Interviewer: The target is an iron-containing redox enzyme family protein from Alphaproteobacteria, possibly one domain of it: MIPSFLVLLHQIMRASLPVMEAAVRRCEAIGDADPVCAPLAAYLAHHIDEERDHDVWALEDLEAAGFDPKIAIRQVPPPSVARLAGAQRYWVEHHHPVMLLGCIMVLESFPPSEEIIDQMRDRSGLPEESFRTFRLHGALDPQHSADLFDCIDRLPLTPYDVDMIATSMIASMESLTECIGALRPIDWQTRRAA

The starting binder is a nanobody, numbered sequentially along its chain: EVQLVESGGGLVQAGGSLRLFCAASGFTVSNDVMAWLRQAPGKRREWVALISGKGITYYADSVKDRFTISRDNAKNTVSLQMNSLKPEDTAIYFCARFLSGGDYLWGQGTQVTVSS

A model of the two together, with the target as the first chain:
């Protein structure tokens, strides 16, 4: 199941940057009309820089484990992934970009601990190189969490903003749980023979 | 090891009160965004209360003025005081933490049952 989990991470992460970029553009379009938007855009711009290429890392981990990344890219994202990313795109484009913070809160809390990663490696028998994306997220997460908390604490949030963020947060928790529950083996018909 | 453990649930008569506790181990709850969520049988999970790192509190409309979220940094806990309880408050209540490096988005929950 680890290769399927890496495909899931790839599918989620490849959607994340474009949604954050859309949220920055939406913040710029709303401008000073909402005092939340400028500091939110600043946070998102910094977060975008830190998250660049993480979707490619998941593909590299798959290749290190002997799985063809072209097969991974061709996997149709399940409805749960589409709901996770699609809801955020809808809210960012058609309501308010602050709602993306709810999803970011969930995703930043999701990475498994070092102990769980060790168990995954030991049970799977896969090489350590297949777990680099998991390990790197664990190493970066304290800084990402601090940046997120600073953003939330400094934003001039109204009760309506909090309701929007909480709505997005709950939807993201539910969708991510469904994503994990929907994992199944992928047919990795490799053509490594000469 | 990072854990959130909810406690304080139970059976209570309508109009009564309960206080829920969320004990954190392996980290401190200071400066975290912490929340209480609930899920009634057959219903979607909903948010109940949230406390920011600055201590600013927010409540869902259904519980506003009846519930109070608070943080005790000395005890490393977050609590939910629930007053004027109603049968529709019957649910499993979950404590949630929003910071990177955690293994859980929420704990295992504590049952609150409000009888009429």
């Amino acid at each position: 199941m680890i290769p399927s989990f890496l495909v899931l991470l790839h599918q989620i992460m490849r959607a994340s940057l474009p949604v954050m970029e859309a949220a920055v553009r939406r913040c710029e379009a709303i401008g000073d009309a909402d005092p939340v938007c400028a500091p939110l855009a600043a946070y998102l711009a910094h977060h975008i820089d830190e998250e660049r290429d993480h979707d490619v890392w998941a593909l590299e981990d798959l290749e290190a484990a002997g799985f063809d990344p072209k097969i991974a890219i061709r996997q149709v994202p399940p409805p749960s992934v589409a709901r996770l990313a699609g809801a955020q795109r809808y809210w960012v484009e058609h309501h308010h970009p602050v709602m993306l913070l709810g999803c970011i809160m969930v995703l930043e809390s999701f990475p498994p601990s070092e102990e769980i990663i060790d168990q995954m490696r030991d049970r799977s028998g896969l090489p350590e190189e297949s777990f680099r994306t998991f390990r790197l997220h664990g190493a970066l997460d304290p800084q990402h969490s601090a940046d997120l908390f600073d953003c939330i604490d400094r934003l001039p949030l109204t009760p309506y903003d909090v309701d929007m963020i909480a709505t997005s947060m709950i939807a993201s928790m539910e969708s991510l749980t469904e994503c994990i529950g929907a994992l199944r083996p992928i047919d990795w018909q490799t053509r490594r023979a000469a | 090891e990072v854990q959130l453990v909810e406690s304080g649930g139970g059976l209570v008569q309508a109009g009564g009160s309960l206080r829920l506790f969320c004990a954190a181990s392996g980290f401190t709850v200071s400066n975290d965004v912490m929340a209480w969520l609930r899920q009634a049988p057959g219903k979607r999970r909903e948010w109940v209360a949230l406390i920011s790192g600055k201590g600013i509190t927010y409540y869902a409309d259904s519980v506003k003025d009846r519930f109070t979220i608070s943080r005790d940094n000395a005890k490393n806990t977050v609590s939910l005081q629930m007053n004027s309880l109603k049968p529709e408050d019957t649910a499993i209540y979950f404590c949630a933490r929003f910071l990177s490096g955690g293994d859980y988005l929420w704990g295992q929950g504590t049952q609150v049952t409000v009888s009429s």

How does it sit?

Designer: Every structure and binding outcome here is a computer prediction, with nothing measured. The nanobody lies against a largely helical, hydrophobic surface. Its CDR3 residues Phe98, Leu99 and Leu105, with Val33 in CDR1, cover the target's Met105, Val106, Phe149, Met169 and Met173. Framework residues Leu37, Trp47 and Trp106 line the target helix from Val162 to Met173. In CDR2, Tyr58 meets target Val162, and the Lys54 backbone hydrogen-bonds to target Asp153.

Interviewer: What is your verdict on Phe98Leu in the nanobody?

Designer: Very unfavourable; predicted binding falls sharply. Phe98 rests against the target's Met105, Met169 and Met173, and with leucine no reliable pose emerges. The smaller side chain may underfill that patch in this sequence.

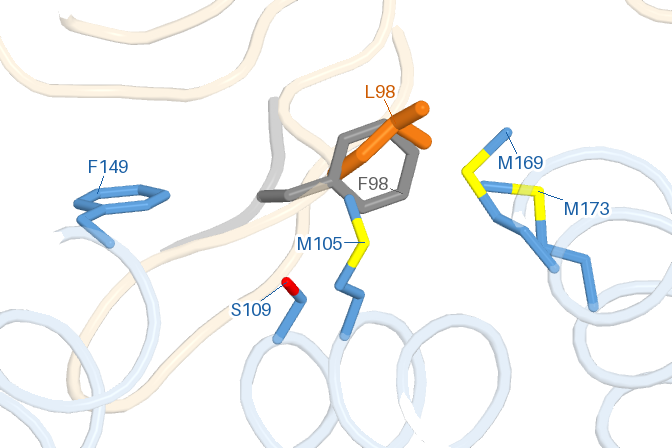
Phe98Leu near target Met105, Met169 and Met173, with the old side chain gray, the new one orange and target residues blue. Only one of the repeated predictions is pictured each time, with dashes for its possible hydrogen bonds; a bond that most other predictions lack is treated as absent in the text.

Interviewer: Is Asp32Glu a gain or a loss?

Designer: Seemingly a large loss, as modelled. Asp32 in CDR1 only grazes target Phe149, yet lengthening it by one carbon leaves the docking uncertain. That faint contact doesn't explain the drop.

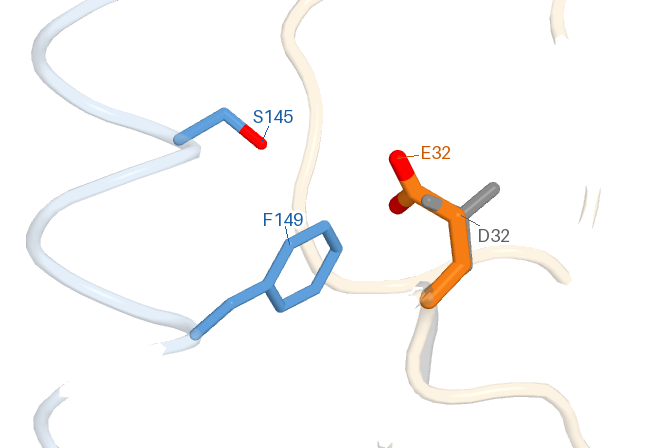
Asp32Glu near target Ser145 and Phe149.

Interviewer: Stronger or weaker with Leu99Gly?

Designer: Stronger, by prediction. Leucine's packing against target Phe149 gives way to a hydrogen bond from the glycine backbone to target Ser109. Glycine's flexibility probably lets CDR3 settle closer. This becomes the parent sequence, on which the following substitution is made.

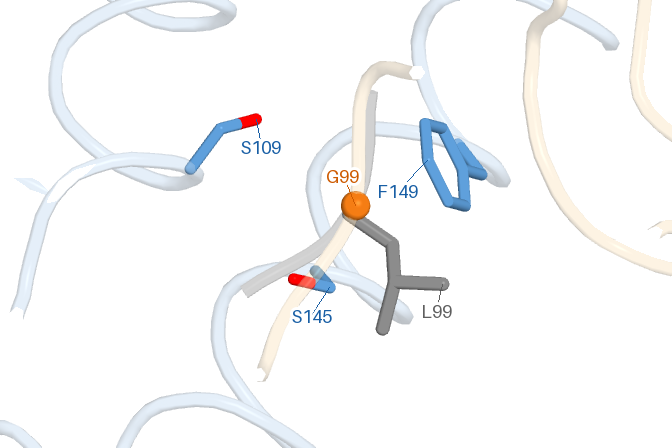
Leu99Gly with target Ser109, Ser145 and Phe149.

Interviewer: Does Gly101Trp give the target a stronger partner than the parent sequence?

Designer: No, a weaker one is predicted. Gly101 in CDR3 has no persistent contact, whereas tryptophan reaches the target's Phe5, Pro111 and Pro112. The added packing may come at the cost of a loop shape that glycine allows.

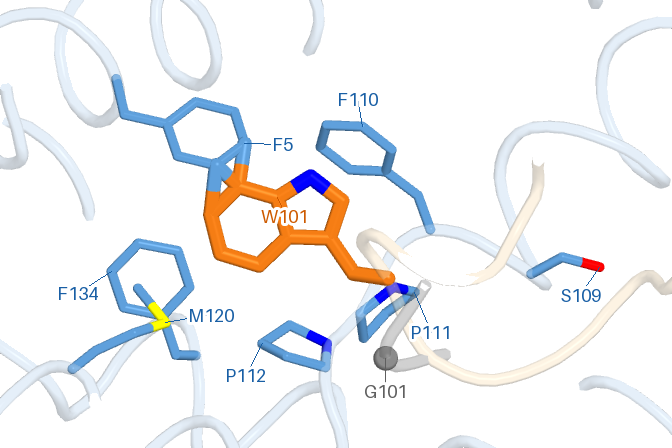
Gly101Trp with target Phe5, Pro111 and Pro112.

Interviewer: How do you judge Ser100His?

Designer: Neutral; computed binding is about flat. This CDR3 position swaps a backbone hydrogen bond to target Ser145 for packing on Pro142, and Gly99 loses its bond to Ser109. Meanwhile, nanobody Lys54, Ile56 and Trp106 pick up target Asp150, Asp153 and Glu174, respectively. The changes appear to cancel, and serine stays.

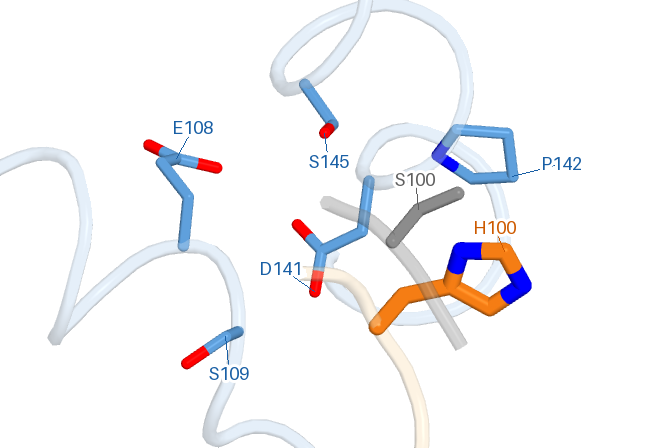
Ser100His with target Ser109, Pro142 and Ser145.

Interviewer: Gain or loss for Gly102Leu?

Designer: Seemingly neither; the prediction is a wash. Gly102 in CDR3 brushes the target's Ser109, Phe110 and Pro111. Leucine packs against Phe110 without evident benefit, so the parent sequence keeps glycine.

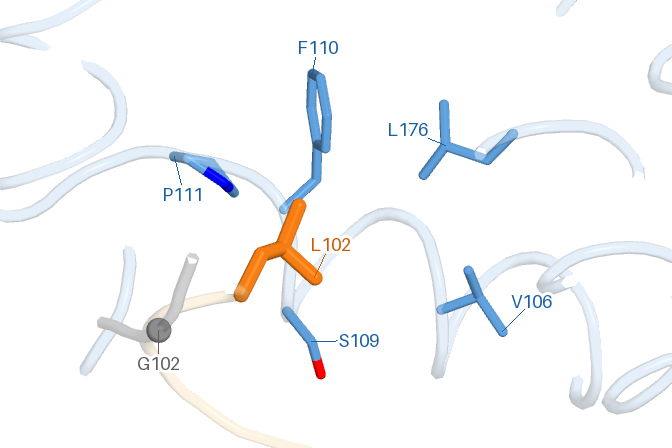
Gly102Leu with target Ser109, Phe110 and Pro111.

Interviewer: Which word fits Phe98Lys, stronger or weaker?

Designer: Much weaker, in the model. The ring's contacts with the three target methionines give way to no dependable pose. Burying a charge among those nonpolar side chains would probably be costly.

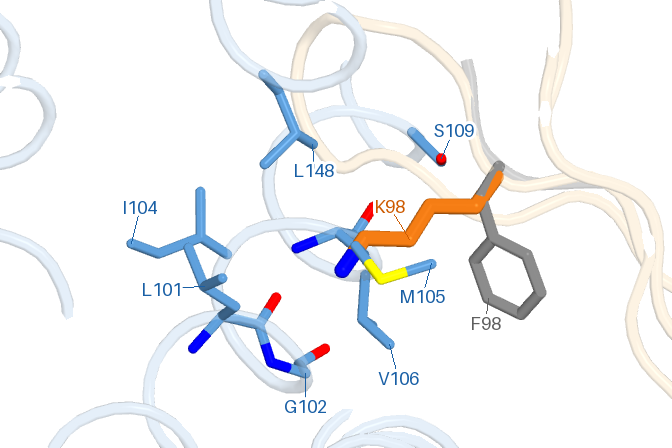
Phe98Lys near target Met105, Val106 and Ser109.

Interviewer: Does Phe98Leu make a stronger partner now that Gly99 is present?

Designer: No, an equivalent one is expected. Leucine keeps all three methionine contacts and adds target Val106, while Lys54, Ile56 and Trp106 gain the same contacts as with Ser100His. Gly99 apparently makes the smaller hydrophobe tolerable, so a substitution's effect can depend on its neighbours. Phe98 is retained.

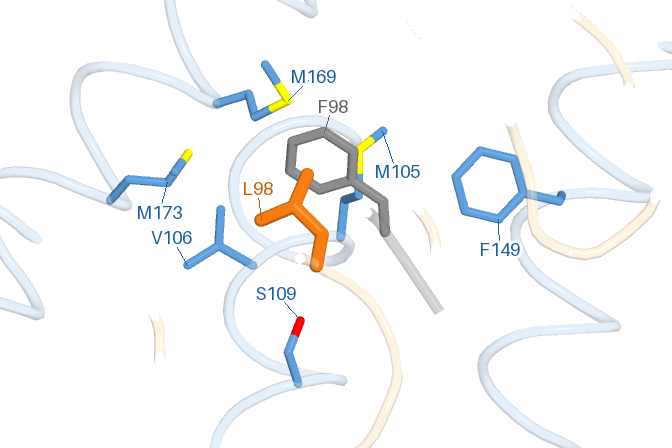
Phe98Leu with target Met105, Val106, Met169 and Met173.

Interviewer: What is the verdict on Asn31Met?

Designer: Very favourable; predicted binding rises greatly. Asn31 in CDR1 hardly reaches target Phe149, and methionine makes no lasting contact. Elsewhere, nanobody Arg45 now packs against target Ile170, and Ile56 against Asp153. The effect may be indirect, and the contacts don't account for its size. Met31 joins Gly99 in the parent sequence.

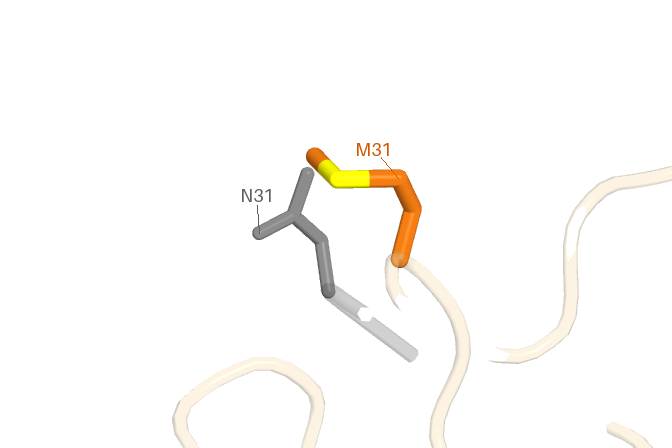
Close-up of Asn31Met, with no target residue near enough to draw.

Interviewer: Is Gly101Ser a gain or a loss?

Designer: A loss, the model suggests. Glycine now skims target Ser113; serine instead skims Ser109 and Pro111, and nanobody Arg45 leaves target Ile170. Even a small side chain may disturb this loop.

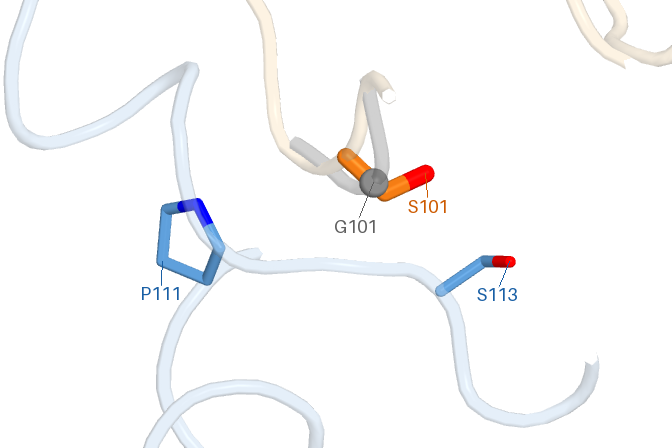
Gly101Ser with target Pro111 and Ser113.

Interviewer: And Gly101Asp, stronger or weaker?

Designer: Far weaker, as computed. Aspartate loses glycine's light touch on target Ser113 and finds no steady partner. The Gly99 bond to target Ser109 also disappears, which suggests a displaced CDR3 backbone.

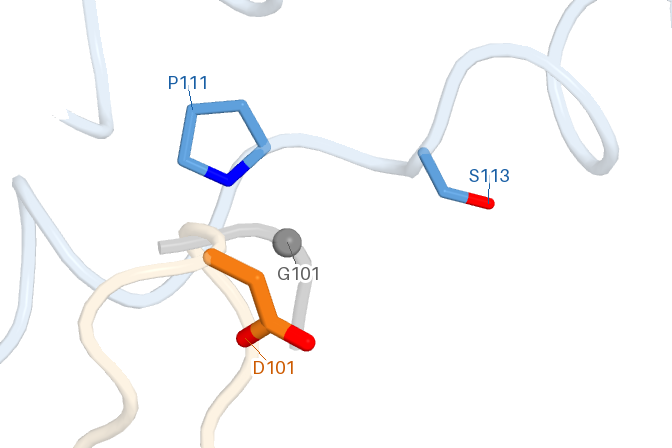
Gly101Asp with target Pro111 and Ser113.

Interviewer: Is the Phe98Ala design a stronger partner than the parent sequence?

Designer: No, a much weaker one is predicted. Phe98 here touches the target's Met105, Val106, Phe149, Met169 and Met173, while the alanine design has no trustworthy placement. A methyl group presumably leaves that hydrophobic centre hollow.

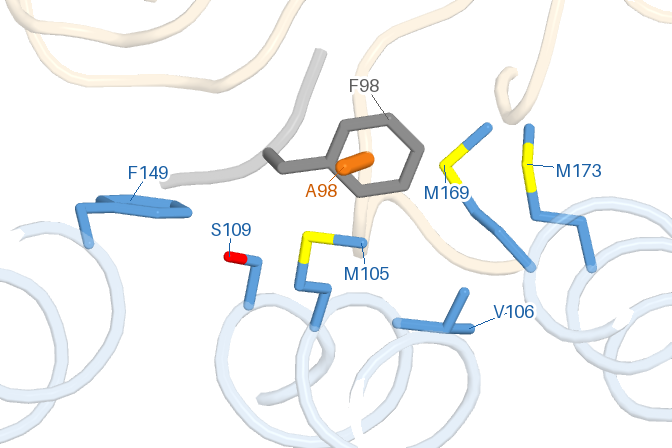
Phe98Ala with target Met105, Val106, Phe149, Met169 and Met173.

Interviewer: How would you rate Tyr58Met?

Designer: Very unfavourable; expected binding drops steeply. Tyr58 in CDR2 leans on target Val162, and with methionine the model cannot settle on a pose. A flexible chain may be a poor replacement for a flat, rigid ring here.

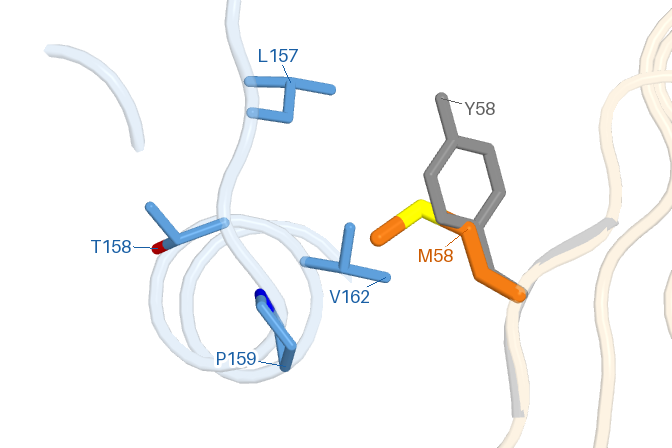
Tyr58Met near target Leu157, Pro159 and Val162.

Interviewer: Gain or loss with Val33Thr?

Designer: Seemingly a heavy loss in predicted binding. Valine contacts the target's Met105 and Phe149, but threonine keeps only Phe149. The two are similar in shape, so the likely cause is a hydroxyl where the target favours a nonpolar group.

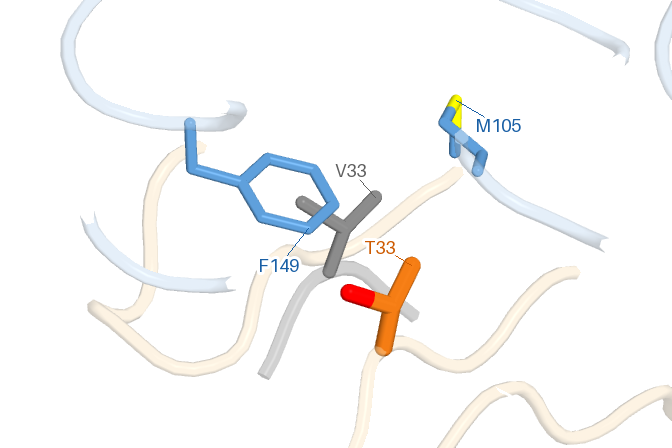
Val33Thr with target Met105 and Phe149.

Interviewer: Is Gly102Trp stronger or weaker?

Designer: Far weaker, by prediction. Where glycine made only glancing contacts, tryptophan presses on the target's Leu9, Phe110, Pro111 and Pro112, but nanobody Arg45 loses target Ile170. Leucine was tolerated in an earlier parent sequence, so perhaps this larger ring shifts the whole binder.

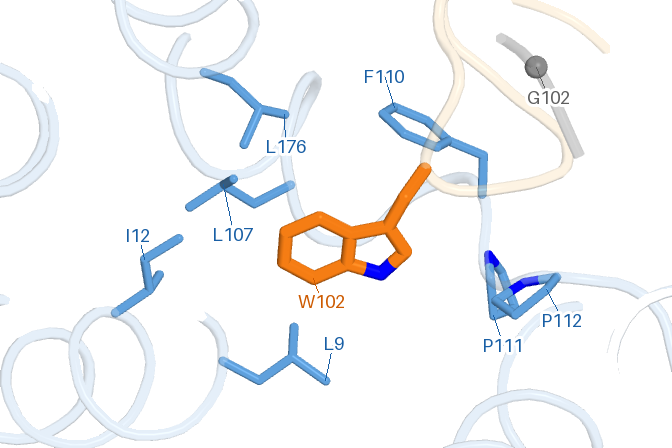
Gly102Trp with target Leu9, Phe110, Pro111 and Pro112.

Interviewer: Does Val33Leu give the target a stronger partner?

Designer: Yes, a stronger one, as modelled. Leucine keeps both target Met105 and Phe149, and neighbouring Asp32 now hydrogen-bonds to target Ser145 and packs against Phe149. The longer hydrophobe plausibly seats CDR1 better. Leu33 enters the parent sequence.

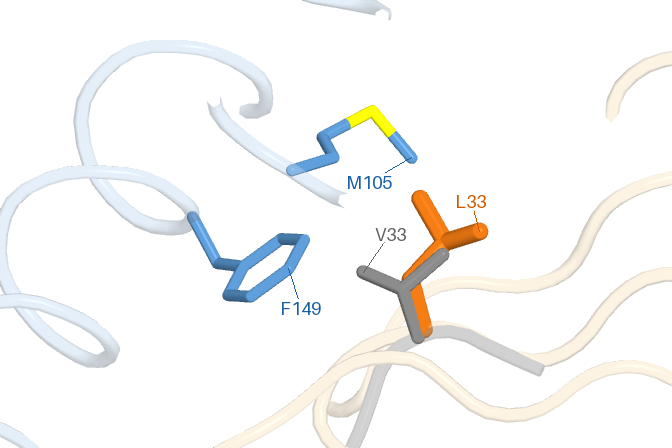
Val33Leu with target Met105 and Phe149.

Interviewer: Your verdict on Gly101Met?

Designer: Very unfavourable; computed binding falls a long way. Neither residue holds a contact with the target, so contacts offer no explanation. Since tryptophan, serine and aspartate also fare poorly, the loop probably relies on glycine's backbone freedom.

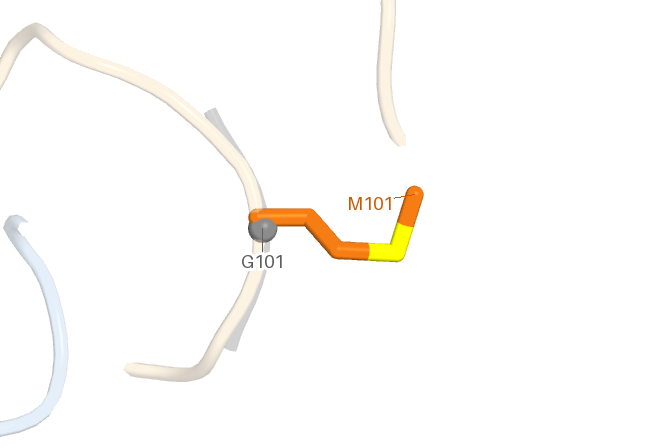
Close-up of Gly101Met, with no target residue near enough to draw.

Interviewer: Which design comes out best overall?

Designer: Asn31Met+Val33Leu+Leu99Gly, which has a confidently modelled interface and is predicted to bind far better than the starting design. Its sequence is: EVQLVESGGGLVQAGGSLRLFCAASGFTVSMDLMAWLRQAPGKRREWVALISGKGITYYADSVKDRFTISRDNAKNTVSLQMNSLKPEDTAIYFCARFGSGGDYLWGQGTQVTVSS

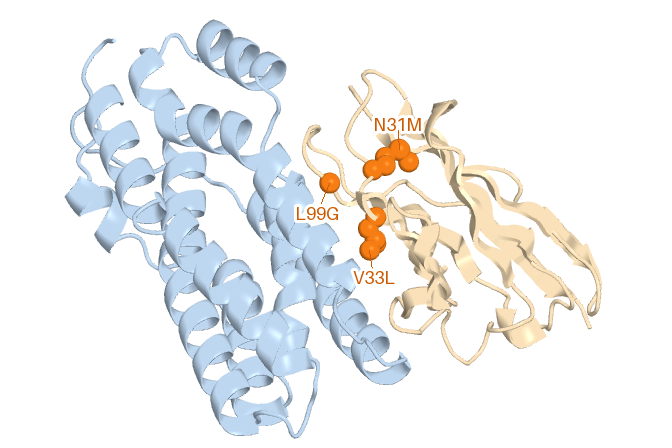
The whole complex, with the target pale blue, the nanobody pale orange and the side chains that differ from the start as orange spheres.

Interviewer: What does this target want from a binder?

Designer: The predictions favour hydrophobic cover over the target's Met105, Phe149, Met169 and Met173. That calls for a sizeable nonpolar residue at nanobody position 98, phenylalanine or, alongside Gly99, leucine. At 33, leucine does better than valine. Tyr58 is worth keeping against target Val162, and framework Leu37, Arg45, Trp47 and Trp106 cover the rest of that helix, though they go untested.

Polar contacts surround this core: nanobody Asp32 and the Ser100 backbone bond to target Ser145, the Gly99 backbone to Ser109 and Ser52 to Asp153, while Lys54 and Arg45 form salt bridges with target Asp150 and Glu174. Glycine is favoured at 99 and 101, and methionine at 31, for reasons the contacts leave unclear.

The predictions argue against lysine or alanine at 98, threonine at 33, glutamate at 32, methionine at 58, tryptophan at 102 and every replacement tried at 101. Reaching for the target's Pro111–Pro112 loop with bulky side chains adds contacts but lowers predicted binding.